Mutating a minibinder against a Paenibacillus pentapeptide repeat protein

The target was a pentapeptide repeat-containing protein from Paenibacillus, possibly a single domain of it.

Target sequence: MNSGYGNSGDGNSGNRNSGDGNSGDGNSGHFNSANYSAGAFCSEEPPFLLFNKPSPISREDFENSNGYWICRRLRLVDNEGKSIEYKAAWATLWESLSNPEKIAVQAIPNFDADVFEVITGIRV

Starting minibinder: VEELFAELERLLREVERRHDREEARGFRAIYRAMARADRAGADVYSPEILRRFISYLRDDLASA

Here is the predicted structure of the unmutated complex.
Amino acid sequence: MNSGYGNSGDGNSGNRNSGDGNSGDGNSGHFNSANYSAGAFCSEEPPFLLFNKPSPISREDFENSNGYWICRRLRLVDNEGKSIEYKAAWATLWESLSNPEKIAVQAIPNFDADVFEVITGIRV
Amino acid sequence: VEELFAELERLLREVERRHDREEARGFRAIYRAMARADRAGADVYSPEILRRFISYLRDDLASA
């Protein structure tokens, strides 16, 4: 029995947990009272990672940034409902960006061109 | 870092003189956000990203 939305598992009282007995949100583990934990019996929220490193800005600040909202425009499904290959979708998005928009993405804190290429296929 | 911001502003003024108003405004907006964060001591922008920005501005000027 859960008391929240989007849970997978039992005994959760927060949202979007995967596991049992969590009272926080977004956990992937068990008996956590923190948010976004991947463990068990965690009471402290883990560091938000940006490009595989601890972020110098909060998750909230990142999710309000220009770089985030530009990347949020990524489309993995075309207008006909057909799936788009992941790196092809990034290539399409990237080619649609103005140069200021491309800089906004590269200005994401901790931006790492090698990590970006691994994920997107784009060499900046 | 101070030297890179000074070079960015110098190049940006030159881009703005070319009257490519929409793209120049985009570059100016990003520069303002970066400069504001730097003045506030946020230390979130590396020399690498500033040099990339400089490269974008230089390429823009060279394509005229």

Every structure and binding effect described here was computed, so each is a prediction rather than a measurement.

The first step put tyrosine in place of the binder's Phe27 and tryptophan in place of Val44, and predicted affinity rose sharply. Tyr27, in helix 2, kept phenylalanine's contacts with the target's Asn99 and Pro100 and also reached Ile103. Trp44, in a loop, added the target's Ile57 to valine's partners, Pro56 and Pro109, and formed a backbone-to-backbone hydrogen bond with Asn110. Its broad ring plausibly covered this nonpolar patch better, though either mutation could have driven the gain. Elsewhere, binder Ile49 met target Ile103, and binder Asp60 hydrogen-bonded to target Asn99. This variant became the parent sequence.

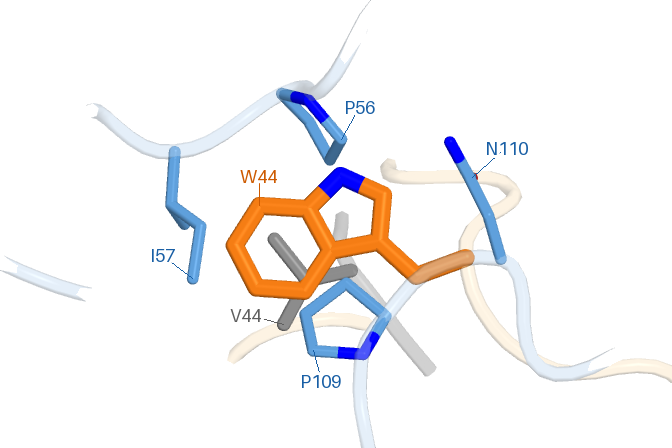
Tryptophan in place of Val44 near target Pro56, Ile57, Pro109 and Asn110, with the old side chain gray, the new one orange and target residues blue. Here and below, any dashes link polar atoms that lie close in one sampled model; some don't hold up in repeat predictions, and the text doesn't count them.

Serine in place of Phe53, with leucine in place of Tyr56, underperformed badly in silico. Both helix 3 rings had rested on the target's Ile103, and Tyr56 had also touched Asn99 and Lys102 and hydrogen-bonded to Gln106. The variant could not be placed reliably, perhaps because the smaller side chains left Ile103 poorly covered.

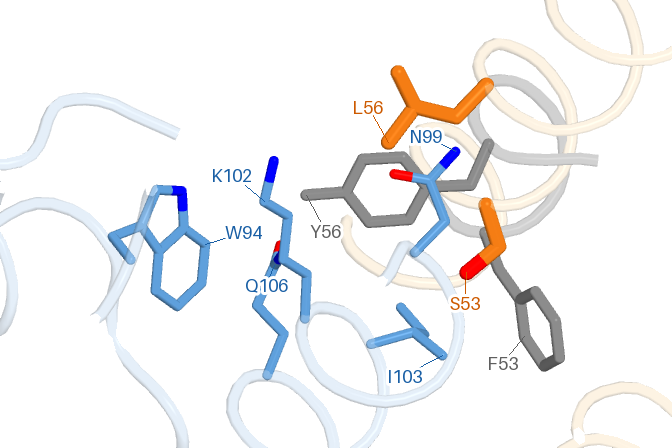
Serine at 53 and leucine at 56, laid onto the parent's pose near target Asn99, Lys102, Ile103 and Gln106.

Next came alanine in place of Ile49 and tyrosine in place of Arg52, and predicted affinity fell steeply. In helix 3, Ile49 had lain against the target's Ile103 and Gln106, while Arg52 had hydrogen-bonded to Gln106 and touched Val124. No dependable binding mode emerged, and the loss could have come from either position.

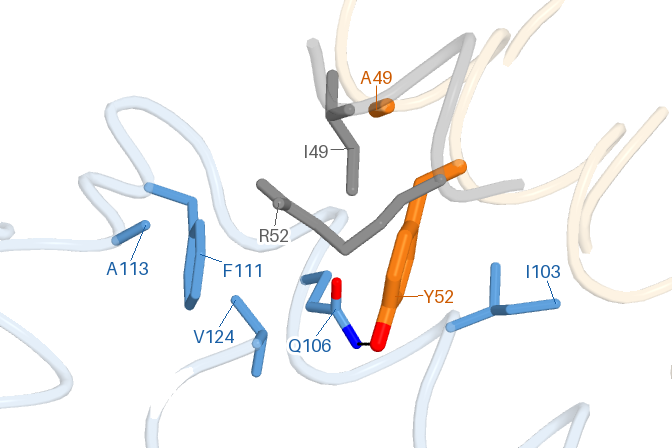
Alanine at 49 and tyrosine at 52 near target Ile103, Gln106 and Val124.

Histidine in place of Tyr45, together with methionine in place of Arg52, was predicted to impair binding severely. Tyr45, in the binder's loop, had leaned on the target's Ala107 and hydrogen-bonded to its backbone. Histidine is shorter, and methionine lacks arginine's hydrogen-bond donors, so both polar links may have gone, although the modelled complex was too uncertain to tell.

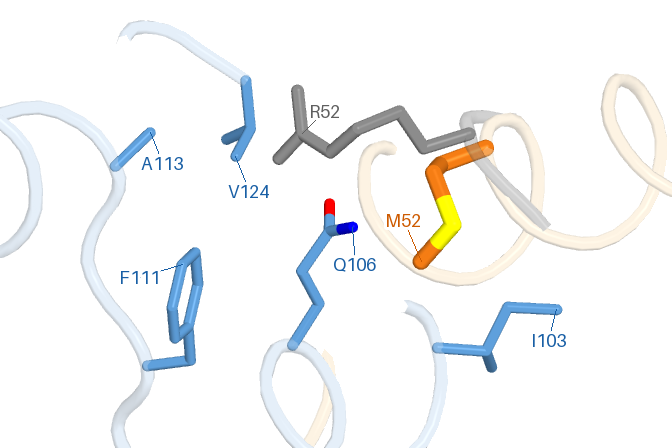
Methionine in place of Arg52 near target Gln106, Phe111 and Val124.

With valine in place of Ile30 and glutamate in place of Asp59, the binder outperformed the parent sequence in silico. Val30, in helix 2, kept isoleucine's contacts with the target's Ile103 and Ala104. In helix 3, Asp59 had only grazed the target's Asn99, whereas the longer glutamate hydrogen-bonded to it. That extra reach was a plausible source of the gain, though it was not tested alone. Trp44 lost its backbone bond to target Asn110. Both mutations were carried forward.

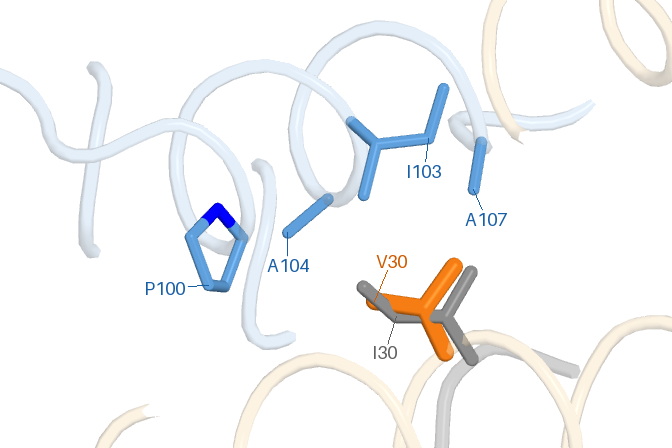
Valine in place of Ile30 near target Pro100, Ile103, Ala104 and Ala107.

The following step put lysine in place of Ile49 and asparagine in place of Arg52, and predicted affinity dropped a long way. Ile49 had by then been only brushing the target's Ile103 and Gln106, but Arg52 had still held Gln106 and Val124. No convincing complex formed. Asparagine may have been too short to span that gap, or lysine's charge may have been unwelcome.

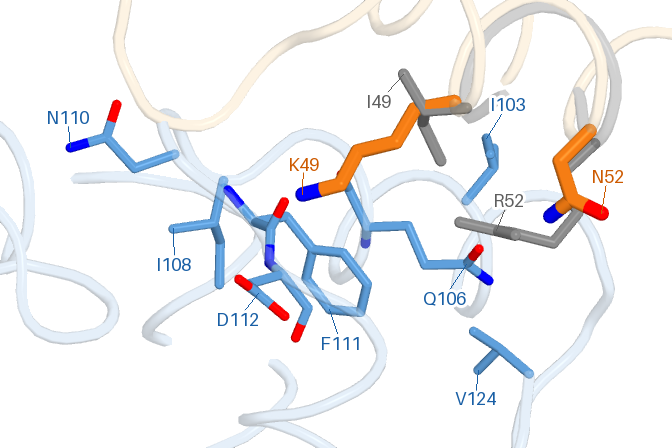
Lysine at 49 and asparagine at 52, laid onto the parent's pose near target Ile103, Gln106, Phe111 and Val124.

Alanine in place of both Gly26 and Arg52 also underperformed heavily in silico, leaving the binder's placement unresolved. Gly26, in helix 2, had scarcely met the target's Pro100. Stripping away the arginine that reached Gln106 and Val124 seemed the likelier cause, but the pairing left that unproven.

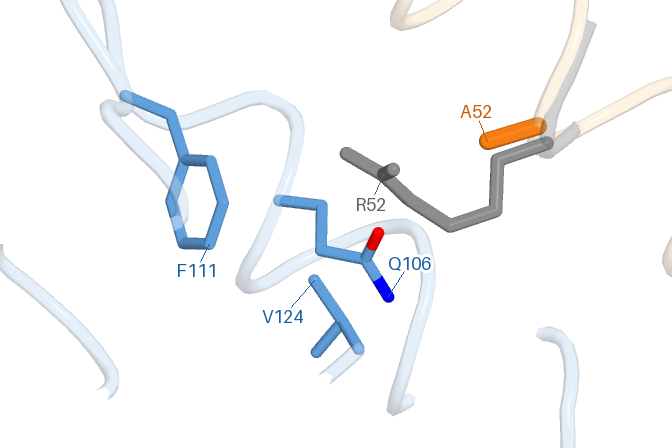
Alanine in place of Arg52, laid onto the parent's pose near target Gln106, Phe111 and Val124.

Alanine in place of Trp44, with asparagine in place of Tyr45, was predicted to impair binding. The two loop rings had covered the target's Pro56, Ile57, Pro109 and Ala107. Neither small replacement kept a stable contact, which suggested that the loop needed bulk to hold on.

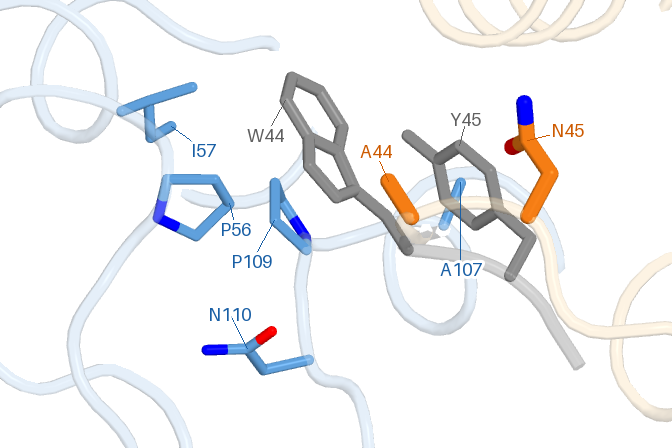
Alanine at 44 and asparagine at 45 near target Pro56, Ile57, Ala107 and Pro109.

Threonine in place of Gly26 left predicted affinity essentially unchanged. It settled against the target's Pro100, which glycine had merely skimmed. There was evidently room for a side chain, but this small addition brought no clear benefit, and the parent sequence stayed as it was.

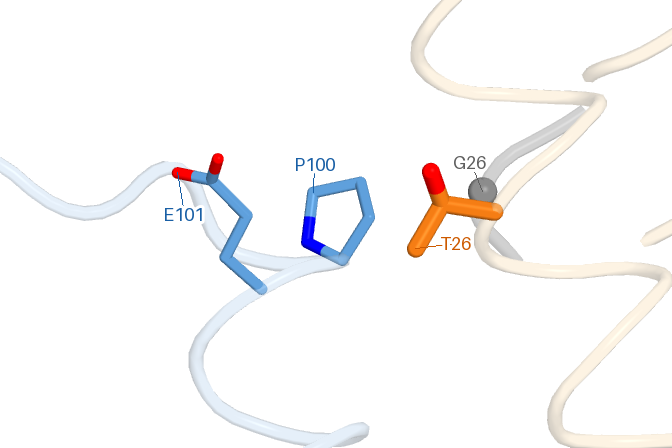
Threonine in place of Gly26 near target Pro100 and Glu101.

When alanine in place of Trp44 was tried alone, predicted affinity fell. Alanine still touched the target's Pro109, and the backbone hydrogen bond to Asn110 returned, but Pro56 and Ile57 were out of reach. The ring's nonpolar coverage therefore appeared to matter more than that bond.

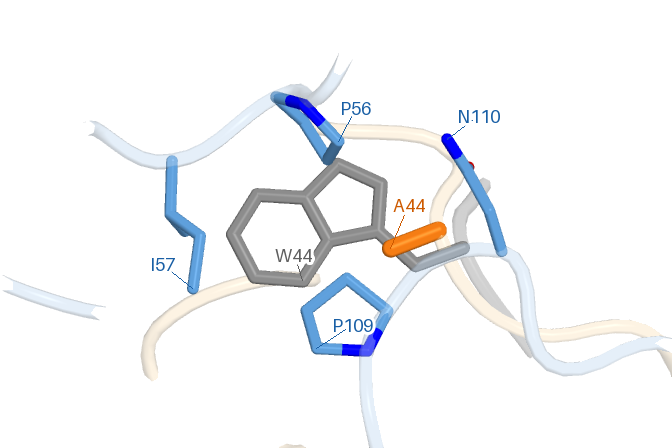
Alanine in place of Trp44 near target Pro56, Ile57, Pro109 and Asn110.

Glutamine in place of Tyr27 and histidine in place of Tyr56 were together predicted to impair binding drastically. From separate helices, the tyrosines had both pressed on the target's Asn99 and Ile103. Their smaller, more polar replacements probably could not bury that surface, and no trustworthy arrangement was found.

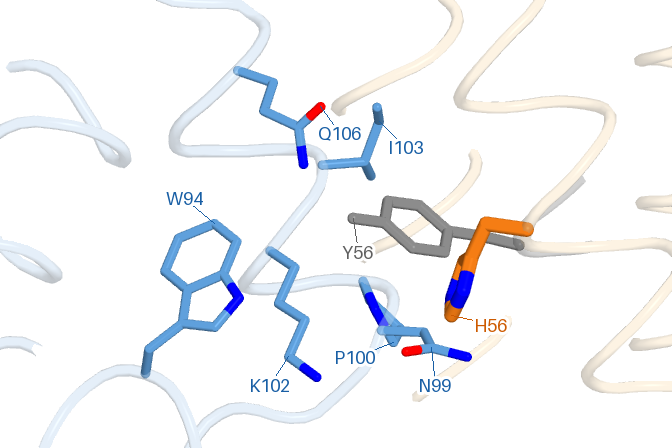
Histidine in place of Tyr56, laid onto the parent's pose near target Asn99, Lys102, Ile103 and Gln106.

Another step combined alanine in place of Trp44 with leucine in place of Ala64, and it underperformed in silico. Position 64, at the binder's C-terminus, made no lasting target contact with either side chain. Ala44 again kept Pro109 and bonded to the Asn110 backbone while losing Pro56 and Ile57, so the missing tryptophan was probably explanation enough.

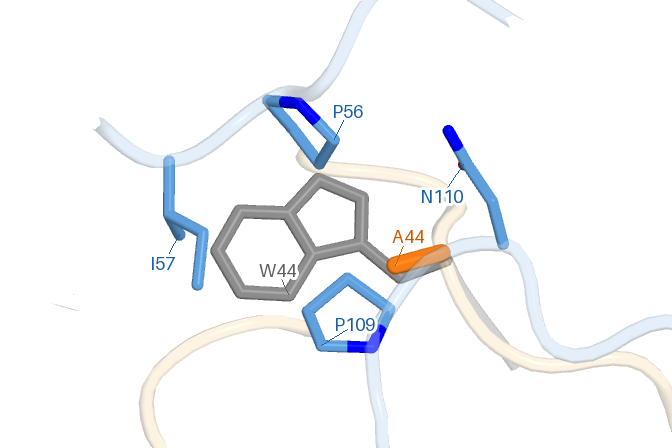
Alanine in place of Trp44 beside target Pro56, Ile57, Pro109 and Asn110.

With threonine in place of Arg52 and tyrosine in place of Asp60, predicted affinity plunged. These helix 3 residues had hydrogen-bonded to the target's Gln106 and Asn99, respectively. A short side chain at one site and a bulky ring at the other may have broken both links, though the complex was too poorly defined to show it.

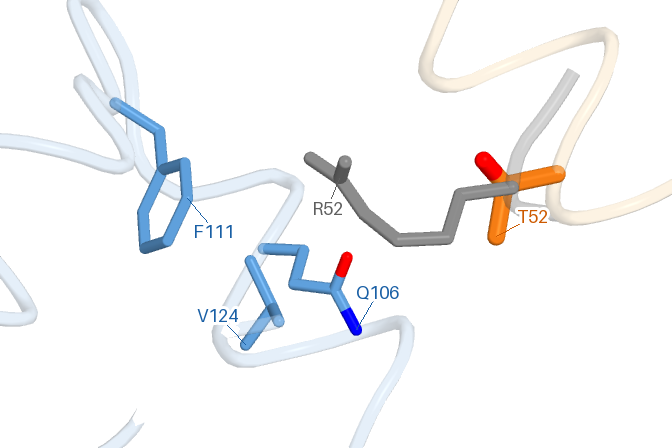
Threonine in place of Arg52 near target Gln106, Phe111 and Val124.

Leucine in place of Gly26 was predicted to improve binding. It lay against the target's Pro100 and extended to Asn66, Glu101 and Ala104. Threonine had reached only Pro100, so the gain likely came from a longer nonpolar side chain filling the space beyond. This single mutation joined the parent sequence.

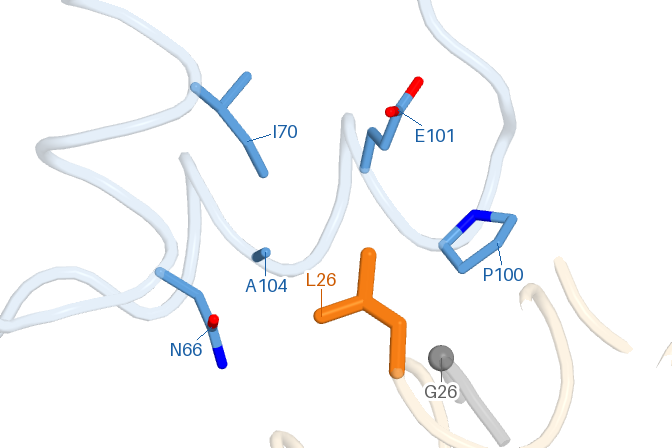
Leucine in place of Gly26 near target Asn66, Pro100, Glu101 and Ala104.

Arginine in place of Tyr27, with lysine in place of Arg52, underperformed by a wide margin in silico. Arg27 kept the target's Pro100 but lost Asn99 and Ile103. Lys52 only skirted Ile103, Gln106 and Val124, without arginine's hydrogen bond. Keeping the positive charge thus did not preserve the contacts at 52, though the lost ring at 27 could also have explained the drop.

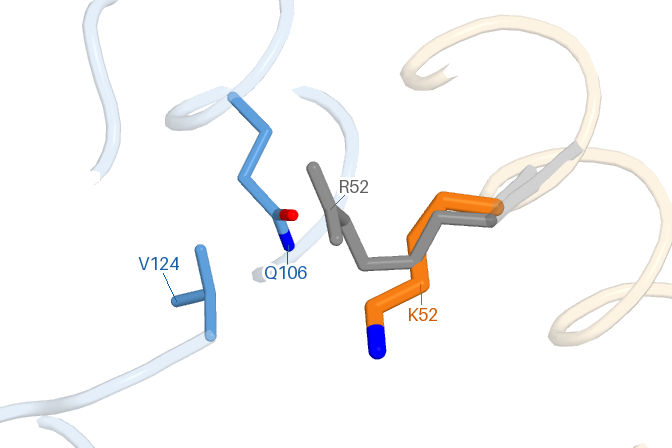
Lysine in place of Arg52 near target Gln106 and Val124.

For leucine in place of Glu23 and proline in place of Tyr56, predicted affinity fell dramatically. Glu23, in helix 2, had touched the target's Pro100. Proline removed the ring that spanned Asn99, Lys102, Ile103 and Gln106, and it tends to disrupt helices, making it the stronger suspect. The variant had no well-defined position on the target.

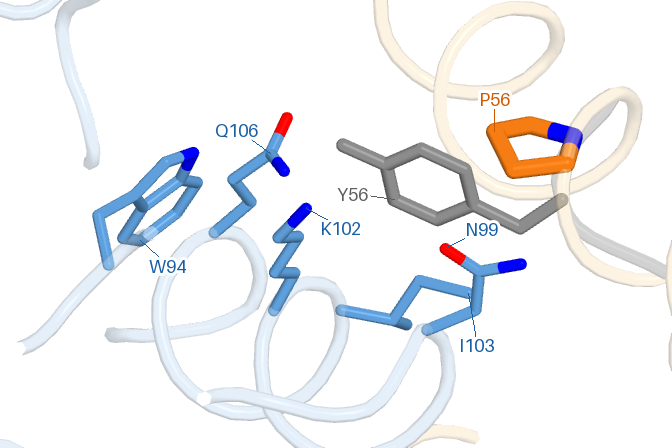
Proline in place of Tyr56 near target Asn99, Lys102, Ile103 and Gln106.

Glycine in place of Tyr27 was predicted to impair binding profoundly. Only a faint contact with the target's Pro100 remained there. Binder Val30 also lost target Ile103, and firmer contact between binder Ile49 and target Gln106 did not compensate. This lone mutation marked Tyr27 as important, presumably for its ring's packing, although glycine may also have loosened the helix.

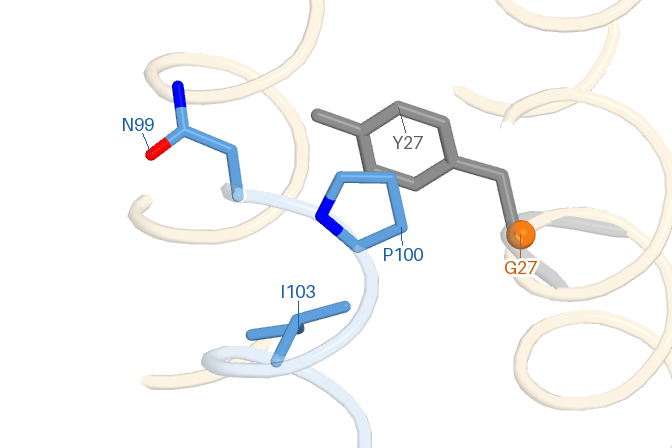
Glycine in place of Tyr27 near target Asn99, Pro100 and Ile103.

The best design overall carried Leu26, Tyr27, Val30, Trp44 and Glu59. It far outperformed the starting minibinder in silico, and its interface was modelled with confidence.

Final sequence: VEELFAELERLLREVERRHDREEARLYRAVYRAMARADRAGADWYSPEILRRFISYLREDLASA

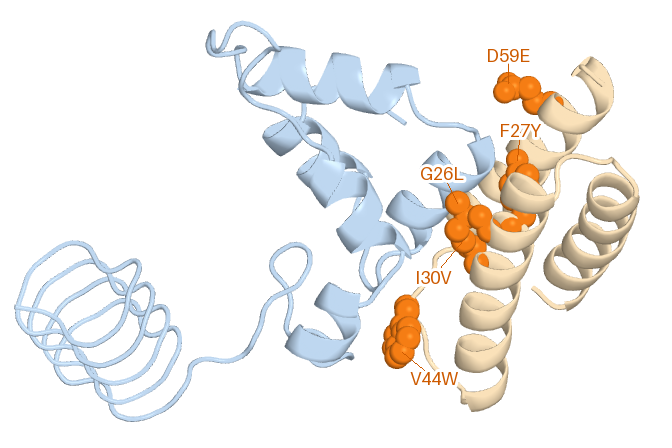
The final complex, with the target pale blue, the binder pale orange and side chains that differ from the start as orange spheres.

The predictions favored a binder that covered the target's helical stretch from Asn99 to Ala107 with nonpolar and aromatic side chains, and also reached the loop patch of Pro56, Ile57 and Pro109. The clearest evidence, from single mutations, supported leucine at binder position 26, tyrosine at 27 and tryptophan at 44.

Paired mutations, less decisively, favored keeping the rings of binder Tyr45, Phe53 and Tyr56, along with hydrogen bonds from Arg52 to target Gln106 and from Glu59 and Asp60 to target Asn99. Every variant lacking Arg52 fared far worse, though each carried a second mutation. Binder Val30, Met34 and Ile49 completed the nonpolar surface against target Ile103, Ala104, Ala107 and Phe111. The changes to avoid, on these predictions, were trading interface rings for small or polar side chains, replacing Arg52, even with lysine, and putting proline into helix 3.